# Nanobody mutations at the interface with PilZ

The target is the pilus assembly protein PilZ from an unclassified Lysobacter, possibly a single domain of it.

Target sequence: MNLPGAGGARQAIQTLALTTIDEVYAAYMPFVKHGGLFLKTTKRYSLGDPVFLVVTLPSSTERHAVACHVCWYTPARAQESRVEGIGLQFDDTNEAATLRGQIENLLAGRESESPTATL

Starting nanobody, numbered sequentially along the chain: QVQLQESGGGLEQAGDSLRLSCAASGLTSGFYLMGWFRQAPGKEREFVAYIVSIGDYTYYTNSVKGRFTISRDNAKNTVYLQMNSLKPEDTAVYYCARTDMPYGRRRPSDYDYWGQGTQVTVSS

In silico complex, binder last:
């Protein structure tokens, strides 16, 4: 019996270089629990797939290595010119919280977005 | 396939309220963003607000915060823009738009489907 995902799960490694604040804003998904980033890719994924993401932010040489999983999938469509991609939800880790904080700091000086649910 | 139809535009006086509707048909299930844009005479189309299909997350351009509210009614496949405390600078053709991409949310080029627009005119 084959047990896919057990300990030796095929975790894709993806890279995302964000070189401008506009690129950070466009890719950042503040509405996703723990935060997330959208990655343009033609590679096939399923919702829930683990992805290890290496991110670089504008004006920094630091590489942020964060565990994610696929939470959003946008397939290519013949009638549309949009590129296929995936939304990656950050896992609840210290590395992801650090990256999210840096992203939100980068965006705060321009025009920040807030969730609507504040109770 | 996706079709959007705005309604509810009209002539109002400053300080009045107006609610715009965007009825959608031909929808596929899944995640989406719905946005409102506006285009004043002689100006480029500009972002007003968006709503995400999950969690009811919303975002507004600064000039409308506190005055406008975007909302949705899933049973009617309709998105609304409640416009309170209208000002003459709110005069524009208002467009609703939709995308199933979460990449970029505030530029017209980020949206795949558009309605034909509804005119809002606010006199002083």
């Amino acid at each position: 019996m084959n047990l896919p995902g057990a300990g030796g799960a095929r975790q894709a490694i993806q890279t995302l270089a964000l070189t401008t604040i506009d690129e950070v804003y466009a890719a950042y998904m503040p509405f996703v629990k723990h935060g997330g980033l959208f990655l343009k890719t033609t590679k096939r994924y399923s919702l829930g797939d683990p992805v290890f993401l290496v991110v670089t932010l504008p004006s920094s040489t630091e590489r942020h290595a964060v565990a994610c999983h696929v939470c959003w999938y946008t397939p290519a469509r013949a009638q549309e010119s949009r590129v296929e991609g995936i939304g990656l939800q950050f896992d609840d880790t210290n590395e992801a919280a650090t990256l999210r904080g840096q992203i939100e700091n980068l965006l705060a000086g321009r025009e920040s977005e807030s969730p609507t649910a504040t109770l | 396939q996706v079709q959007l139809q705005e309604s509810g535009g009209g002539l109002e006086q400053a300080g009045d309220s107006l609610r715009l509707s965007c009825a959608a048909s031909g929808l596929t299930s899944g995640f989406y963003l719905m946005g409102w844009f506006r285009q004043a005479p002689g100006k480029e189309r500009e972002f007003v607000a968006y709503i995400v299909s999950i969690g009811d997350y919303t975002y507004y351009t600064n000039s409308v915060k506190g005055r406008f509210t975007i909302s949705r009614d899933n049973a009617k496949n309709t998105v609304y823009l409640q416009m309170n405390s209208l000002k003459p600078e709110d005069t524009a053709v208002y467009y609703c738009a939709r995308t199933d991409m979460p990449y970029g949310r505030r530029r017209p080029s980020d949206y795949d489907y558009w309605g034909q627009g509804t005119q809002v005119t606010v006199s002083s």

All structures here, and all gains, losses and ties, are computed rather than measured.

## Contacts across the three CDR loops

The first candidate combines Y59K in CDR2 with R106Y in CDR3. Binder Y59 hydrogen-bonds to target E111 and rests against E111 and E113, while binder R106 forms a salt bridge with E111 and packs and hydrogen-bonds with target Y25. The pair is expected to hurt. No reliable binding mode emerges; losing the salt bridge may contribute, but the two mutations cannot be separated.

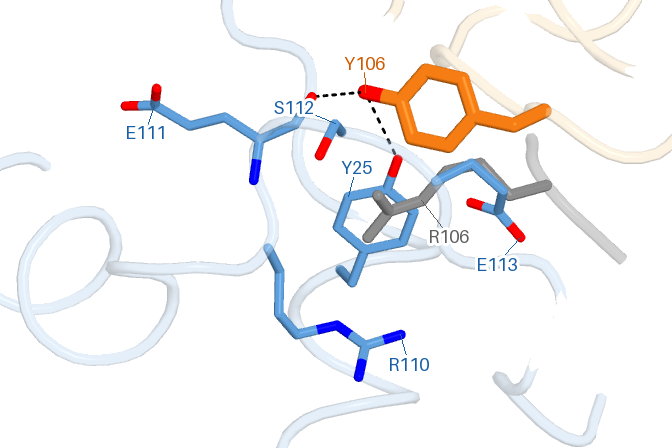
R106Y near target Y25 and E111, with the old side chain gray, the new one orange and target residues blue. Only one of the repeated predictions is pictured each time, with dashes for its possible hydrogen bonds; the discussion ignores those that don't recur across predictions.

Next, T99S alters a CDR3 residue that only grazes target R82. This is expected to hurt, and the nanobody's placement becomes uncertain. So faint a contact does not explain the result, though threonine's methyl group may help shape the loop.

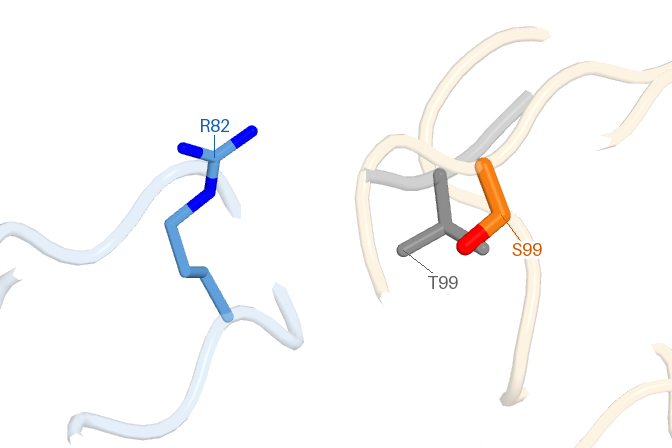
T99S beside target R82.

T28S in CDR1 is paired with D110A in CDR3. Binder T28 has no lasting target contact, and the backbone of binder D110 hydrogen-bonds to target R82. Together they are expected to hurt greatly, leaving no dependable model of the complex. Alanine could keep a backbone bond, so an effect on loop shape from either mutation is plausible.

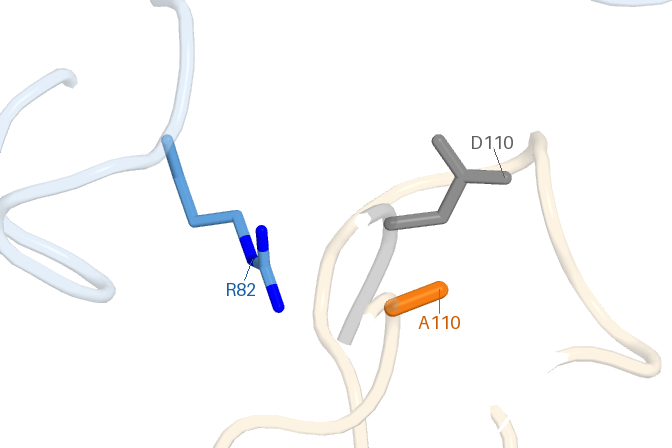
D110A beside target R82.

R105Y replaces a CDR3 arginine that hydrogen-bonds to the backbone of target Y25 and Y28, lies against target F31 and forms a salt bridge with target E113. This single mutation is expected to hurt severely. The binding mode is unresolved, probably because tyrosine offers neither arginine's charge nor its several hydrogen-bond donors.

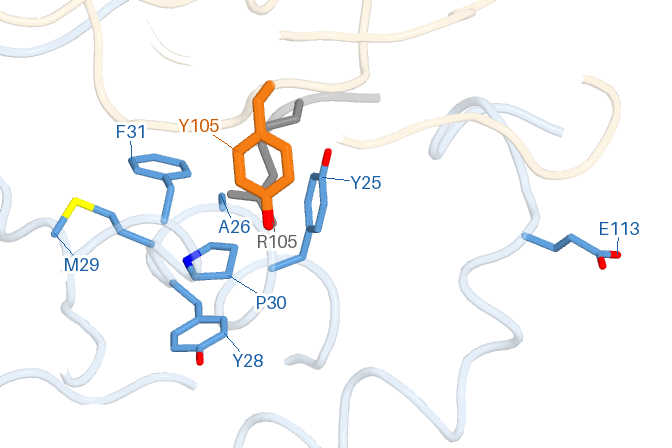
R105Y among target Y25, Y28, F31 and E113.

The next candidate carries Y32M in CDR1, where the tyrosine brushes target W72, and S109Q in CDR3, where the backbone hydrogen-bonds to target R82. The combination is expected to hurt. It has no well-defined placement, and the original contacts do not reveal which mutation matters.

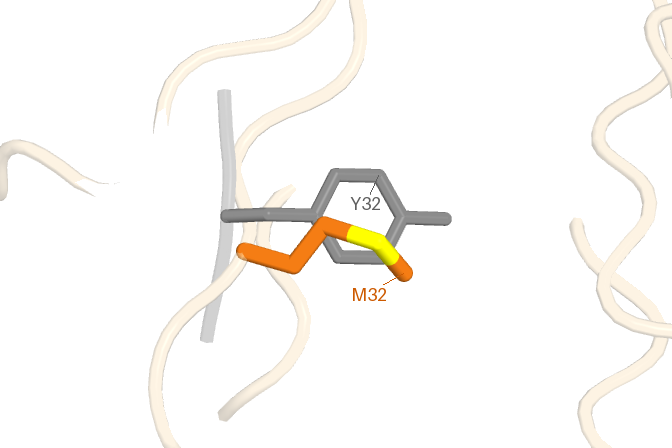
Y32M, with no target residue close enough to be drawn.

G55T adds a side chain at a CDR2 position with no persistent target contact. It too is expected to hurt, with no trustworthy arrangement of the two proteins. The loop may need a backbone conformation that glycine adopts more easily than branched threonine.

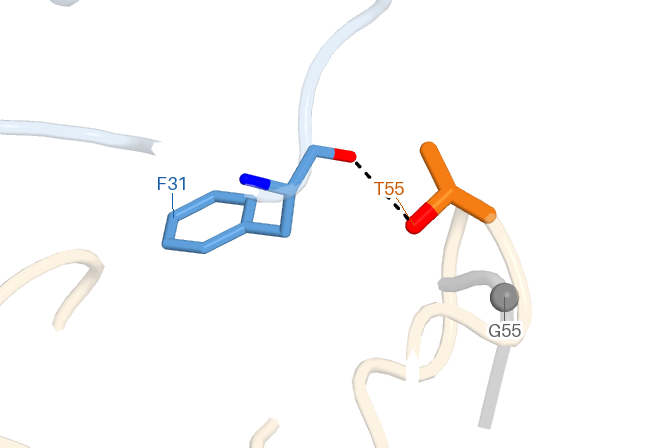
G55T near target F31.

## The CDR3 flanks and the target's W72 region

D56H in CDR2 comes with D100I in CDR3. Binder D56 only skims target T116, whereas binder D100 makes backbone hydrogen bonds to target W72 and T74 and a salt bridge with R77. The pair is expected to help greatly, and both mutations are carried forward in the best design so far.

The nanobody shifts. Its I100 keeps the bond to W72 and packs against target P75, while H56 makes no stable contact. Binder F31 and P102 now meet target F31, and binder M101 reaches target W72. Nonpolar packing seems to suit this surface better than the exposed salt bridge, although neither mutation is tested alone.

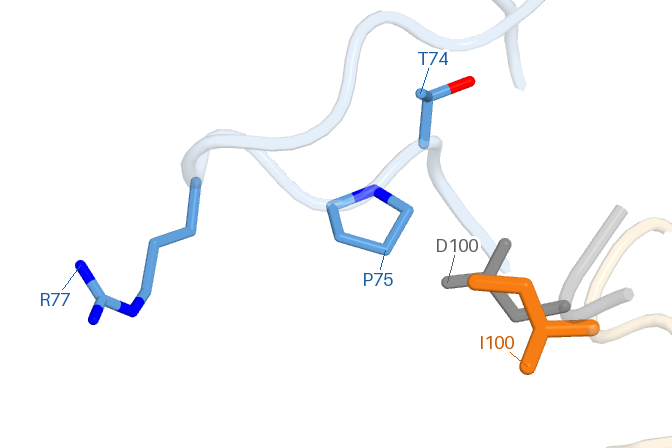
D100I beside target T74, P75 and R77.

On this new background, D112G removes a CDR3 side chain that no longer touches the target consistently. The mutation is expected to hurt badly, and the complex cannot be placed reliably. Target contacts offer no explanation; glycine may loosen the base of the loop.

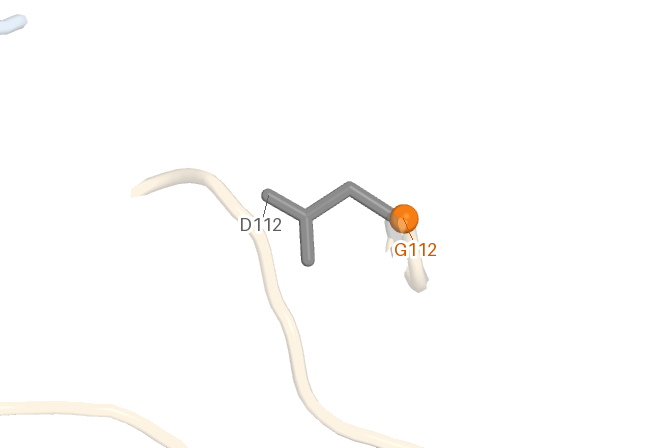
D112G laid onto the earlier design's pose, with no target residue close enough to be drawn.

## The patch around target P30 and F31

Y57F removes the hydroxyl from a CDR2 tyrosine lying against target P30 and F31. It is expected to make little difference and is not kept. Phenylalanine preserves both contacts, suggesting that the ring does the work.

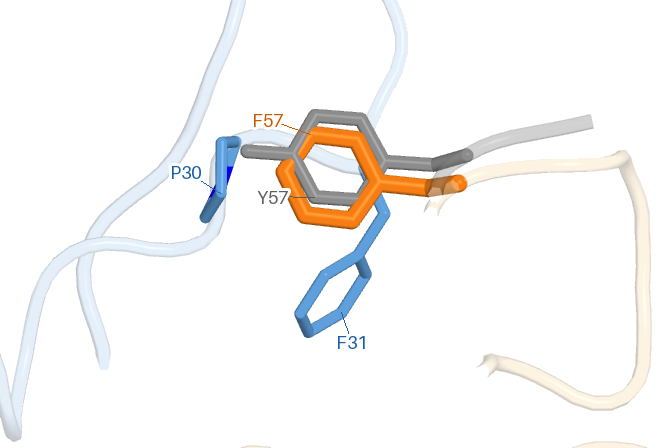
Y57F against target P30 and F31.

Y57F then returns alongside F31N in CDR1, which replaces the binder phenylalanine that packs against the target's own F31. This candidate is expected to hurt substantially. The nanobody moves: its N31 lies against target W72, and F57 also reaches target P115. Other contacts form, but binder M101, P102 and Y103 lose target W72, F31 and V83, respectively. Because Y57F alone is neutral, F31N is the likely cause, putting a small polar group into an aromatic cluster.

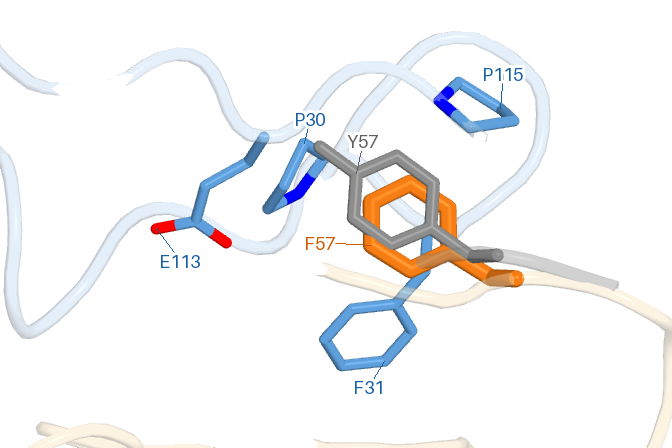
Y57F near target P30, F31 and P115.

Another candidate joins binder F31N with D112G, removing the same aromatic contact and the non-contacting aspartate. It is expected to hurt greatly and yields no clear binding mode. D112G alone already has a large effect, so this says little more about F31N.

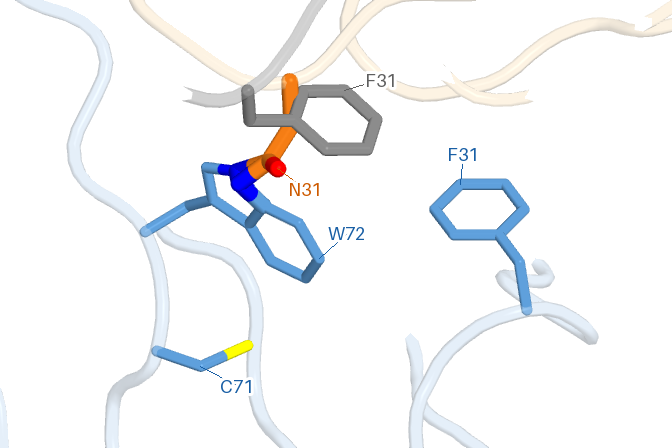
Binder F31N near target F31 and W72.

Y50W enlarges a CDR2 residue that makes only glancing contact with target F31. The mutation is expected to help, and joins D56H and D100I in the best design so far. With another shift of the nanobody, W50 packs against target F31 and hydrogen-bonds to target Y25. Binder R105 also settles against Y25, while binder I100 loses its backbone bond to target W72. The larger indole probably fills space that tyrosine leaves open while supplying a hydrogen-bond donor.

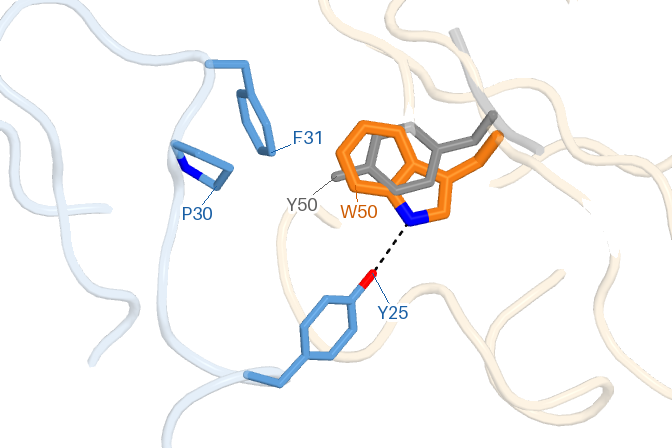
Y50W beside target Y25, P30 and F31.

## The helix bearing target Y25 and A26

R106E reverses a CDR3 charge. Binder R106 now forms a salt bridge with target D22, packs against Y25 and sits near the like-charged target R110. The reversal is expected to hurt. E106 pairs with R110 and both packs and hydrogen-bonds with Y25, but the D22 bridge disappears, as does binder R105's packing on Y25. Those losses apparently outweigh relief of the repulsion.

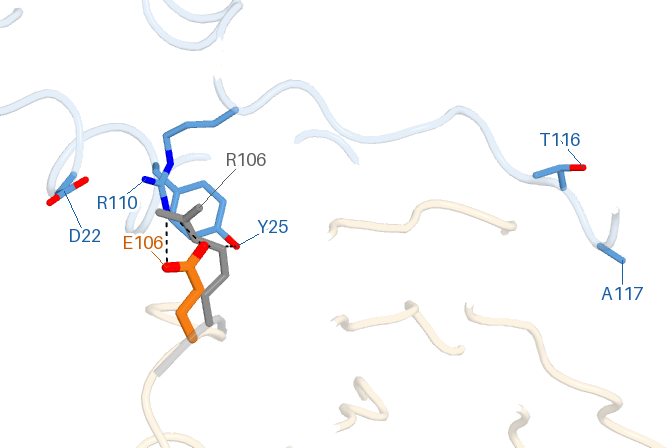
R106E among target D22, Y25 and R110.

Y59H changes a CDR2 tyrosine that now rests against target Y25. The expected effect is about neutral, so the tyrosine stays. Histidine retains the packing and adds a hydrogen bond to Y25, which may do little more than replace a bond to water.

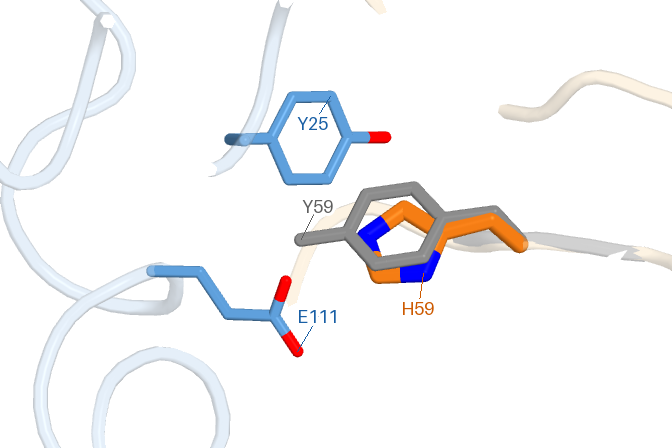
Y59H near target Y25 and E111.

G104L adds bulk where the CDR3 backbone hydrogen-bonds to the backbone of target A26. A large loss follows: the mutation is expected to hurt, and no credible placement remains. Leucine probably obstructs this close approach or disfavors the turn that glycine allows.

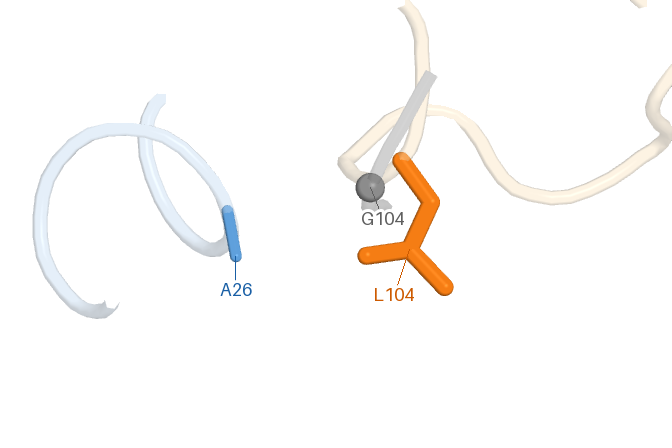
G104L beside target A26.

## What the predictions favor at this site

The best design overall carries Y50W, D56H and D100I. It is predicted to be far better than the start, with a well-defined modelled interface.

Final sequence: QVQLQESGGGLEQAGDSLRLSCAASGLTSGFYLMGWFRQAPGKEREFVAWIVSIGHYTYYTNSVKGRFTISRDNAKNTVYLQMNSLKPEDTAVYYCARTIMPYGRRRPSDYDYWGQGTQVTVSS

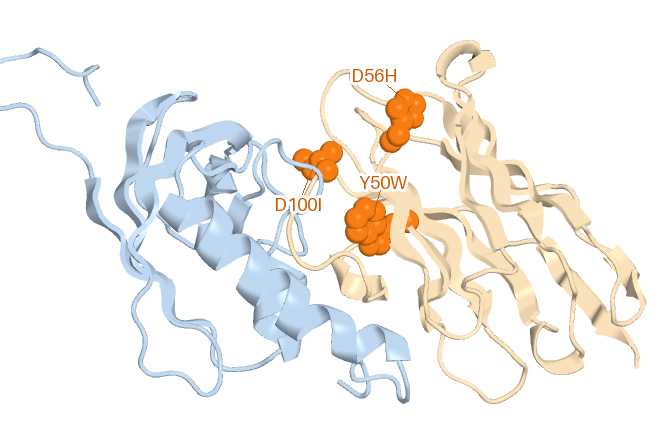
The final complex, with the target pale blue, the binder pale orange and side chains that differ from the start as orange spheres.

The predictions favor a nonpolar CDR3 segment, with binder I100 on target P75 and binder M101, P102 and Y103 covering the surface around target M29, F38, W72 and V83. Those last three binder residues are never mutated, so their importance is inferred from contacts. Around target F31, the models favor aromatic binder residues: phenylalanine at 31, tryptophan at 50, and tyrosine or phenylalanine at 57.

At the target's Y25 helix, they favor glycine at binder position 104 for close backbone contact, arginine at 105 to donate hydrogen bonds to the target backbone, and arginine at 106 to pair with target D22. Binder position 59 accepts tyrosine or histidine. Binder framework residues N62 and K65, also untested, add polar contacts with target E111.

The predictions argue against a small polar residue at binder position 31, bulk at 104, tyrosine at 105 and charge reversal at 106. They also favor leaving binder G55, T99 and D112 alone, since a residue with little target contact may still support the loops that form the interface.